Side-chain replacements in an antibody Fv against seal leptin

The target is leptin from the harbor seal, Phoca vitulina: VPIQRVQDDTKTLIKTIITRINDISPPQGVCSRPRVAGLDFIPRVQSVRTLSGMDQILATYQQILTSLQSRSVVQIANDLANLRALLRLLASAKSCPVPRARGSDTIKGLGNVLRASVHSAEVVALSRLKAALQDMLRQLDRNPGC

The starting Fv, numbered sequentially along each chain, is: VH: QVQLQESGPGLVKPSETLSLTCTVSGFNIQFYSHHWVRQAPGKGLEWLGVIYYYGDTSYNTPFTSRLTISVDTSKNQFSLKLSSVTAADTAVYYCARNDDFYLDHWGQGTLVTVSS VL: EIVLTQSPDFQSVTPKEKVTITCRASQSVDDYLHWYQQKPDQSPKLLIKHASTLHSGIPSRFSGSGSGTDFTLTINSLEAEDAATYYCQQSDSDTYTFGQGTKLEIK

Modelled complex:
């Protein structure tokens, strides 16, 4: 499979996920900033320049969304699994080195989800995931490393 | 209250390894990426590198062969090792926390002098 | 490597006046350009993030503008405490870079 087709499919899936996040977000006109206390375990947007780094960030979000046990995010968690598969295919097409262990580490602070409202955790996770996906779209056009 | 504090020897002999530790408090180090930045006397800021919260590192090109940044989450510390130092490595060394795409909190800085 | 060039290198200014400092990137950094203030013998402090967003706790006399390659930091009514060196910094690439700095002194 040509690398360009895999890259195009990856970008298309990212755009689809962003649309699904937008579809479940609260109306813009009544948005208040959610409380973020106790939610540091949800990744903030960070520079990522490698396919391995993208995969690790997405693994963290997949784990967070699955742990929320919310019907509104089940499809997004499944989409992240598919996105990670496309990133691995892209890495293979670039002859990236044999993968080191990329399993998600246990996220310290998952118990803190119970201290924060599930709604606040979901709002923050989706907002930060959307921003991370937008950055990944930009980086895919810049030929990311392994 | 978020705080970062550099520590380590202030004097290092040429050809040896400069080793610094940044101790953080007021937040959990594992959830942020962390940087080292230095400033030679009378000069501007020079970015050295980052350790991302997901474990990868990125180093400024001149330092890729000499620099190691690592983290110890159990101690809320991250560290810098710069091997084969010369007088040109004399500088104030800052650690900094990365939020979003910018450095929102910095340590006080520690002067390291490379001299025989 | 993305090179950031600030102008001027040095400026001596009268209190209450408007000060403008520019930063030019060697290639587009979109809005991934941030400004820091460093007072003598102190560590840098974040002022402006993403070209134009004022960081929490920073006085409103500071503002930023620009995108792509040309950026401006403005101090609309200079105060004595604003004497410092100002740095722009880009985070668009995996190698962060700083401008060479602009030293601001009070007449």
């Amino acid at each position: 499979v040509p690398i360009q087709r895999v890259q195009d499919d990856t970008k298309t899936l990212i755009k689809t996920i962003i649309t699904r996040i937008n579809d479940i977000s609260p109306p813009q006109g009544v948005c208040s900033r959610p409380r973020v206390a106790g939610l540091d375990f949800i990744p903030r947007v960070q520079s990522v320049r490698t396919l391995s780094g993208m995969d690790q960030i997405l693994a963290t979000y997949q784990q967070i969304l699955t742990s929320l046990q919310s019907r509104s995010v089940v499809q997004i968690a499944n989409d992240l699994a598919n996105l990670r598969a496309l990133l691995r295919l892209l890495a293979s097409a670039k002859s990236c080195p044999v993968p080191r262990a990329r399993g998600s580490d246990t996220i310290k602070g998952l118990g803190n989800v119970l201290r924060a409202s599930v709604h606040s955790a979901e709002v923050v996770a989706l907002s930060r995931l959307k921003a991370a996906l937008q950055d990944m779209l930009r980086q895919l056009d810049r030929n990311p490393g392994c | 209250q978020v705080q970062l504090q550099e520590s380590g020897p202030g004097l290092v002999k040429p050809s040896e390894t400069l080793s610094l530790t940044c101790t953080v408090s007021g937040f959990n180090i594992q959830f942020y990426s962390h940087h080292w930045v230095r400033q030679a006397p009378g000069k501007g800021l020079e970015w050295l590198g980052v350790i991302y919260y997901y474990g990868d590192t990125s180093y400024n090109t001149p330092f890729t062969s000499r620099l190691t940044i690592s983290v110890d989450t159990s101690k809320n510390q991250f560290s810098l090792k710069l091997s084969s130092v010369t007088a040109a490595d004399t500088a104030v060394y800052y650690c900094a926390r990365n939020d979003d795409f910018y450095l929102d909190h910095w340590g006080q800085g520690t002067l390291v002098t490379v001299s025989s | 490597e993305i090179v950031l060039t600030q102008s001027p290198d040095f400026q001596s200014v009268t209190p209450k006046e408007k000060v403008t400092i520019t930063c030019r990137a060697s290639q587009s950094v979109d809005d991934y350009l941030h400004w820091y203030q460093q007072k003598p013998d102190q560590s840098p402090k974040l002022l402006i993030k993403h070209a134009s967003t004022l960081h929490s706790g920073i006085p409103s006399r500071f503002s930023g503008s620009g995108s792509g390659t040309d950026f401006t930091l403005t101090i609309n009514s200079l105060e004595a405490e604003d004497a410092a060196t100002y740095y722009c910094q880009q985070s668009d690439s995996d190698t962060y870079t700083f401008g060479q700095g602009t030293k601001l002194e009070i007449k």

All structures and binding outcomes here come from a structure prediction model, and none has been measured experimentally.

The first mutant is heavy F101Y in CDR-H3, where the phenylalanine rests against leptin Val45, Gln46 and Ser47. The replacement is predicted to be beneficial and becomes the baseline, the design that new mutants are built on and compared with. The tyrosine lies against leptin Ser47, Arg49 and Asp135 and hydrogen bonds to Asp135 and Gln139. Its advantage over phenylalanine probably comes from the hydroxyl, which reaches a helix while the ring stays on the loop.

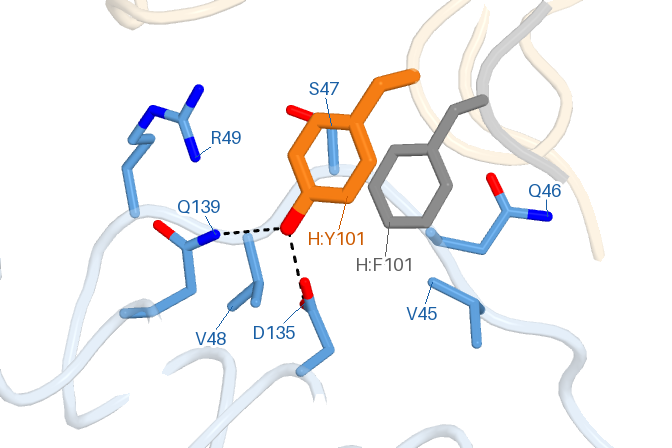
Heavy F101Y, with the old side chain in gray, the new one in orange, and leptin residues including Ser47, Asp135 and Gln139 in blue. Dashes in these pictures mark polar contacts in a single prediction; only those that persist from model to model count as bonds in the text.

Heavy D56E lengthens a CDR-H2 aspartate that only grazes leptin Thr50. The change is predicted to be neutral and is not kept. Glutamate hydrogen bonds to Thr50, but backbone bonds to leptin Arg102 and Arg142 disappear elsewhere, perhaps cancelling the gain.

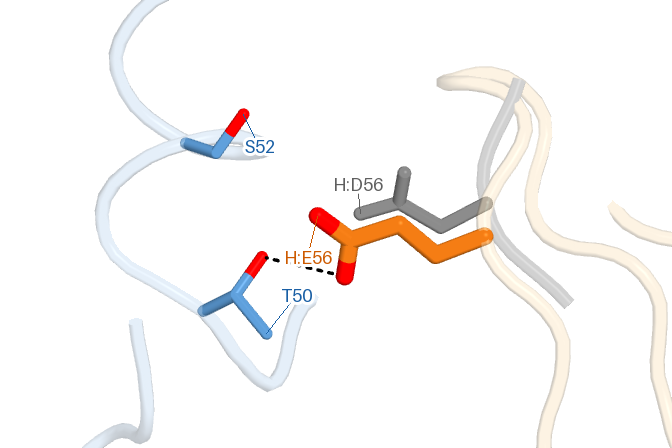
Heavy D56E beside leptin Thr50 and Ser52.

Heavy Y101M replaces the tyrosine bonded to leptin Asp135 and Gln139. Affinity is expected to stay about the same, so tyrosine remains. Methionine settles on leptin Val45, Gln46 and Ser47, and the Fv shifts. New hydrogen bonds from CDR-H1 to leptin Asp40 and Thr106 may compensate for those lost.

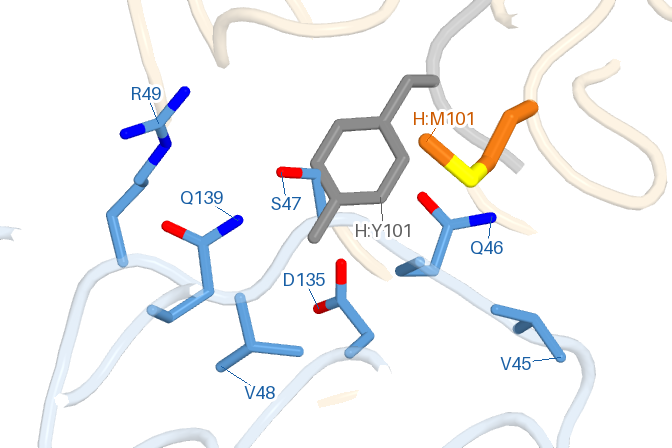
Heavy Y101M with leptin Val45 through Arg49, Asp135 and Gln139.

In CDR-L1, light Y32V exchanges a tyrosine that hydrogen bonds to leptin Gln139. This is computed to be strongly unfavorable. The Fv can no longer be placed reliably, so there are no new contacts to interpret. Valine plausibly lacks both the reach and the polar group to engage that glutamine.

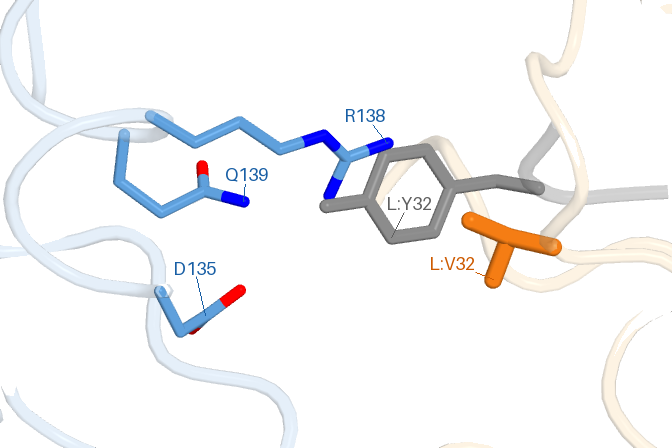
Light Y32V with leptin Asp135, Arg138 and Gln139.

Heavy D100H alters a CDR-H3 residue that touches leptin Val45 and pairs, backbone to backbone, with Val45 and Ser47. The mutant is expected to reduce affinity sharply. Histidine still touches Val45, but the pairing is gone. A bulkier, largely uncharged side chain may disturb the loop shape that those main-chain bonds require.

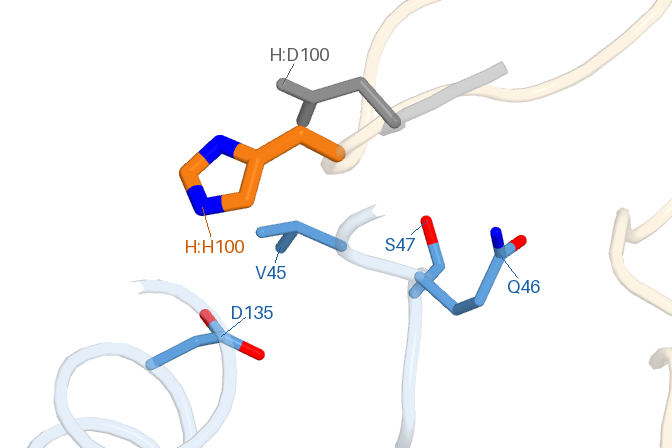
Heavy D100H with leptin Val45, Gln46, Ser47 and Asp135.

Heavy F31L changes the CDR-H1 phenylalanine that sits against leptin Phe41 and Ile107. It is predicted to be neutral, and the baseline stands. Leucine keeps Phe41 and trades Ile107 for Pro43, apparently an even exchange on this hydrophobic patch.

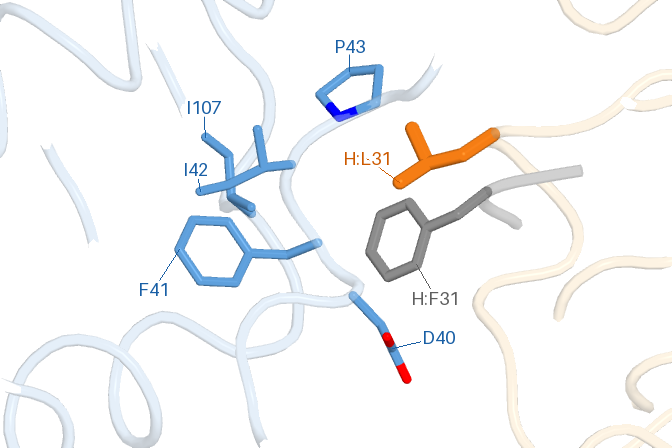
Heavy F31L with leptin Asp40 through Pro43 and Ile107.

Heavy F31M puts methionine in place of the same ring on leptin Phe41 and Ile107. The result is computed to be unfavorable. Methionine touches Phe41 and Pro43 just as leucine does, so these contacts do not explain the difference. Its flexibility, or the loss of light-chain backbone bonds to leptin Arg49 and Arg142, may contribute.

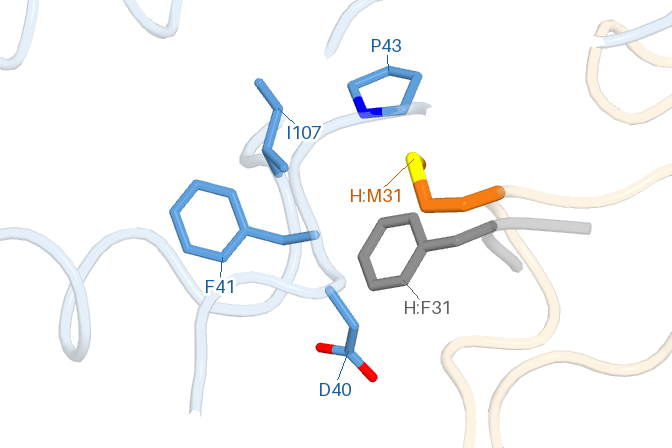
Heavy F31M with leptin Asp40, Phe41, Pro43 and Ile107.

Heavy F31Y adds a hydroxyl to that ring beside leptin Phe41 and Ile107. This replacement is predicted to be deleterious. Tyrosine retains both neighbors, touches leptin Asp40 and forms a backbone hydrogen bond with Gln46, but heavy Asp99 loses its salt bridge to leptin Arg44. Accommodating the hydroxyl may cost more elsewhere than it gains locally.

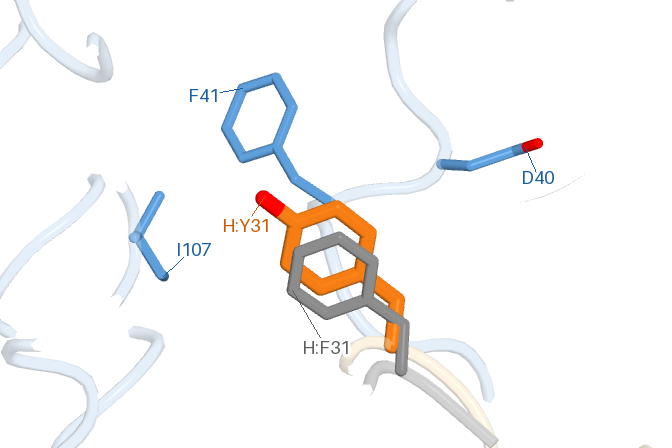
Heavy F31Y beside leptin Asp40, Phe41 and Ile107.

Heavy N98E replaces a CDR-H3 asparagine in marginal contact with leptin Gln46 and Ser47. It is expected to enhance affinity slightly and joins the baseline. The longer glutamate hydrogen bonds to both the backbone and side chain of Ser47, and light Tyr96 gains a bond to leptin Arg49. Heavy Asp100 gives up its own bond to Ser47, which may be why the gain is small.

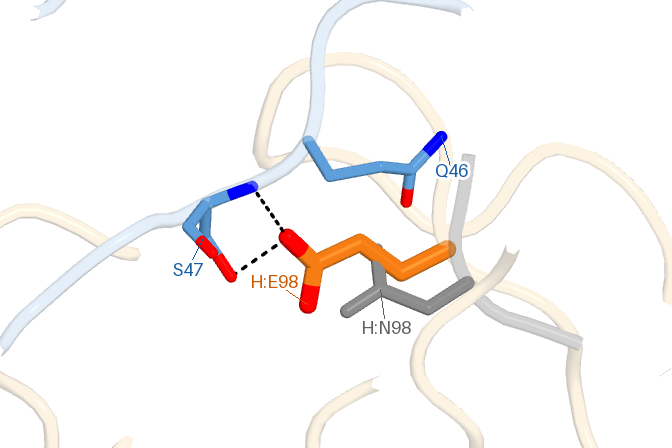
Heavy N98E with leptin Gln46 and Ser47.

Heavy Y101F removes the hydroxyl from a tyrosine that now bonds to the leptin Val48 backbone as well as Asp135 and Gln139. The reversion is predicted to be severely deleterious. No trustworthy binding orientation emerges, which suggests that the hydroxyl helps anchor the ring in this baseline.

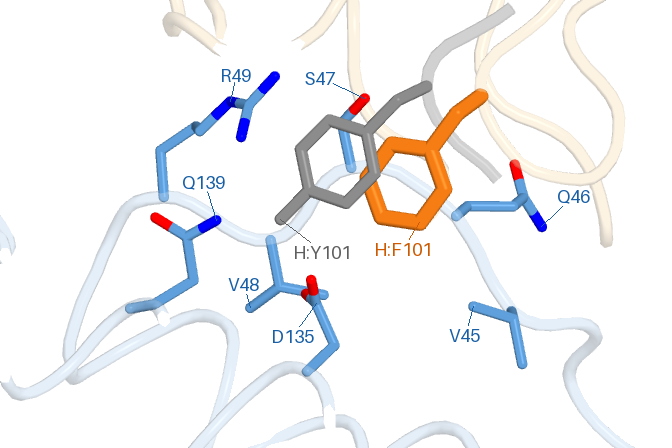
Heavy Y101F with leptin Val45 through Arg49, Asp135 and Gln139.

Light S91D introduces a negative charge in CDR-L3, where serine makes a backbone hydrogen bond with leptin Arg49. The mutant is computed to be unfavorable. Aspartate forms a salt bridge with Arg49, but heavy Tyr52 and Tyr54 lose their contacts with that residue. The new charge pair seems to compete with existing interactions around the arginine.

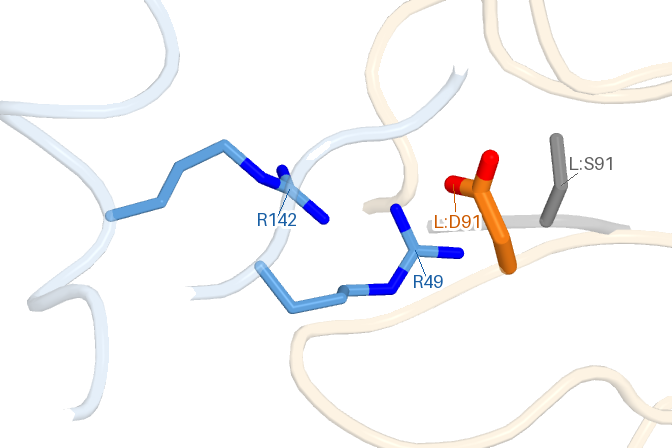
Light S91D with leptin Arg49 and Arg142.

Heavy Y53P replaces a CDR-H2 tyrosine that leans on leptin Gln46 and Ile57 and hydrogen bonds to the Gly53 backbone. Proline is expected to reduce affinity. It makes only a glancing contact with leptin Arg102, and neighboring heavy Tyr54 lets go of leptin Val48 and Arg49. Proline is probably too short to fill the site, and its constrained backbone may reshape the loop.

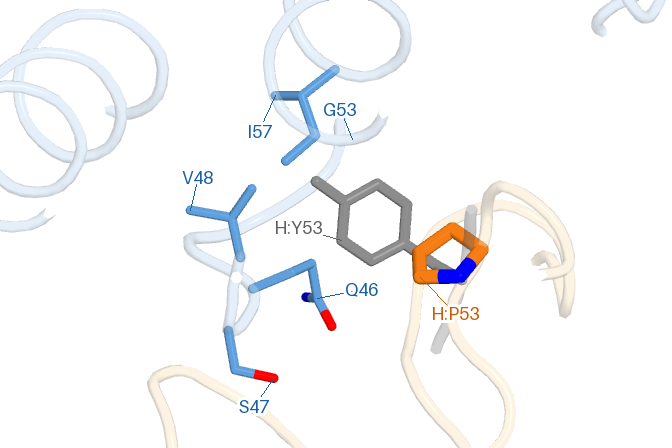
Heavy Y53P with leptin Gln46, Val48, Gly53 and Ile57.

Heavy Y101R puts a positive side chain where tyrosine contacts leptin Ser47 through Arg49, Asp135 and Gln139. This is computed to be highly unfavorable, and the placement of the Fv becomes uncertain. Arginine could in principle pair with Asp135, but repulsion from leptin Arg49 may outweigh that attraction.

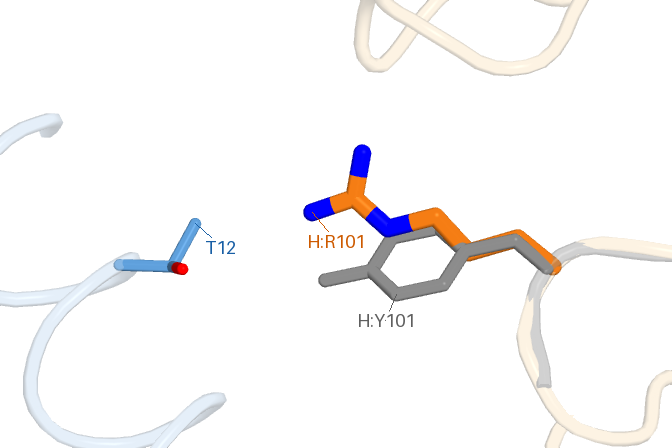
Heavy Y101R, with the old binder superimposed on the new pose and leptin Thr12 drawn.

Heavy Y101M is now tried alongside heavy Glu98, removing the tyrosine that bonds to leptin Val48, Asp135 and Gln139. In this setting it is predicted to be deleterious. Methionine again moves onto leptin Val45, Gln46 and Ser47 as the Fv shifts, and CDR-H2 loses packing against leptin Val48, Arg49 and Ile57. The earlier neutral result does not carry over, perhaps because this baseline has more to lose from a shift.

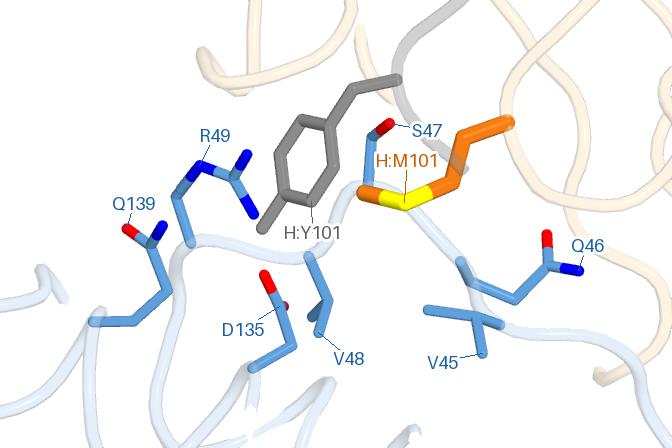
Heavy Y101M with leptin residues including Val45, Ser47, Asp135 and Gln139.

Heavy Y53M swaps the tyrosine on leptin Gln46, Gly53 and Ile57 for a flexible, nonpolar chain. It is expected to enhance affinity greatly and becomes the baseline. Methionine gives up the Gly53 hydrogen bond, keeps Gln46 and Ile57, and adds Pro43. Heavy Phe31 also gains contact with leptin Ile42, Pro43 and Gln46. Methionine probably fills space that proline cannot, while letting CDR-H1 settle closer than tyrosine allows.

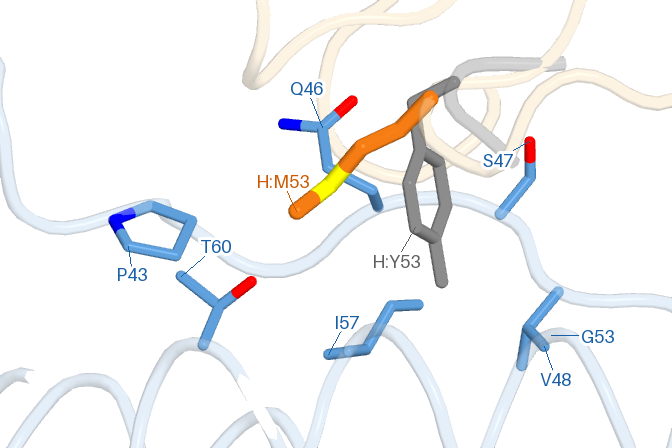
Heavy Y53M with leptin Pro43, Gln46, Gly53, Ile57 and Thr60.

Heavy Y54T shortens the next CDR-H2 residue, which covers leptin Val48, Gly53, Gln56 and Ile57 and hydrogen bonds to the Arg49 backbone. The replacement is predicted to be strongly deleterious. Threonine keeps only Gln56 from that set and adds a backbone bond with leptin Arg102. It is likely too small to span loop and helix as the ring does.

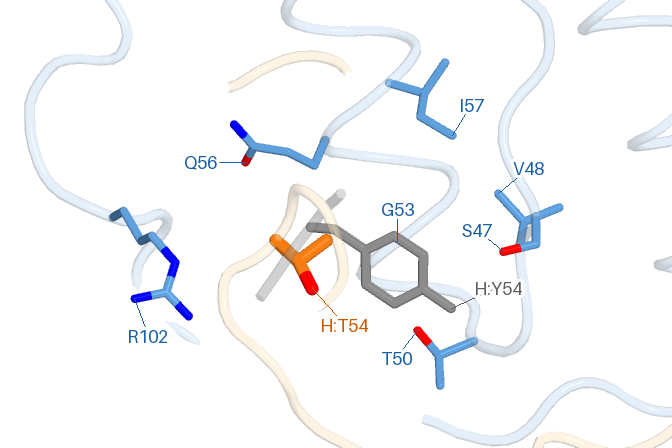
Heavy Y54T with leptin Val48, Gly53, Gln56, Ile57 and Arg102.

Heavy Y32Q changes a CDR-H1 tyrosine that hydrogen bonds to leptin Arg44. Predicted to be neutral, it is not carried forward. Glutamine merely brushes leptin Gln46, and heavy Phe31 loses some packing. New backbone bonds from the heavy chain to leptin Asp40, Arg100 and Arg102 may make up the difference.

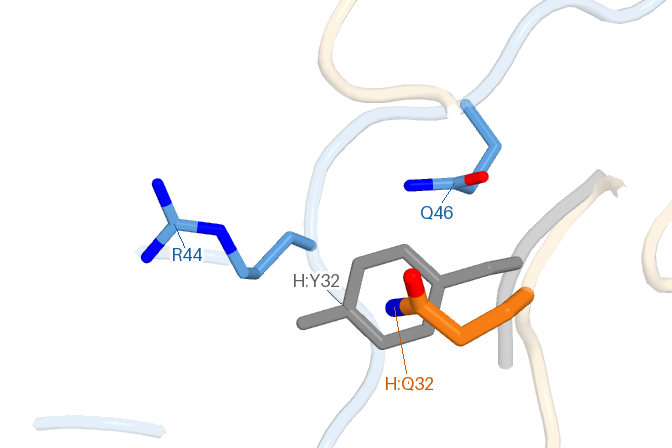
Heavy Y32Q with leptin Arg44 and Gln46.

The best design overall carries heavy Y53M + N98E + F101Y. Its interface is modelled with confidence, and it is computed to be far more favorable than the starting Fv.

Its sequence is: VH: QVQLQESGPGLVKPSETLSLTCTVSGFNIQFYSHHWVRQAPGKGLEWLGVIYMYGDTSYNTPFTSRLTISVDTSKNQFSLKLSSVTAADTAVYYCAREDDYYLDHWGQGTLVTVSS VL: EIVLTQSPDFQSVTPKEKVTITCRASQSVDDYLHWYQQKPDQSPKLLIKHASTLHSGIPSRFSGSGSGTDFTLTINSLEAEDAATYYCQQSDSDTYTFGQGTKLEIK

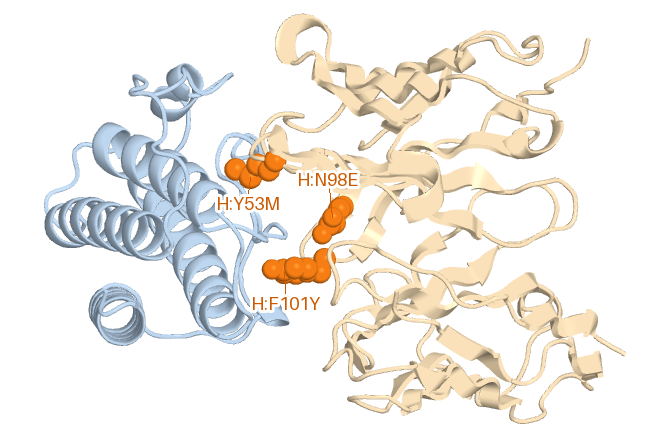
The whole final complex, with leptin in pale blue, the Fv in pale orange, and the side chains of heavy Y53M + N98E + F101Y as orange spheres.

The predictions favor a binder that follows the leptin loop from Asp40 to Arg49 and ties it to the neighboring helices. Tyrosine suits the bridging positions: heavy Tyr101 links the loop to leptin Asp135 and Gln139, and heavy Tyr54 links it to leptin Gly53, Gln56 and Ile57. Light Tyr32 adds support at leptin Gln139. The patch around leptin Phe41, Pro43 and Ile57 favors nonpolar side chains, with methionine at heavy 53 and phenylalanine or leucine at heavy 31. In CDR-H3, heavy Glu98 bonds to leptin Ser47, heavy Asp99 pairs with leptin Arg44, and heavy Asp100 holds the backbone of leptin Val45. Heavy 32 and 56 tolerate the polar replacements tried.

The predictions disfavor small side chains at heavy 54 and light 32, proline at heavy 53, histidine at heavy 100, and methionine or tyrosine at heavy 31. With heavy Glu98 present, phenylalanine, arginine and methionine all fall short of tyrosine at heavy 101. They also favor preserving the contacts that both chains make with leptin Arg49 over adding a salt bridge to it from light 91.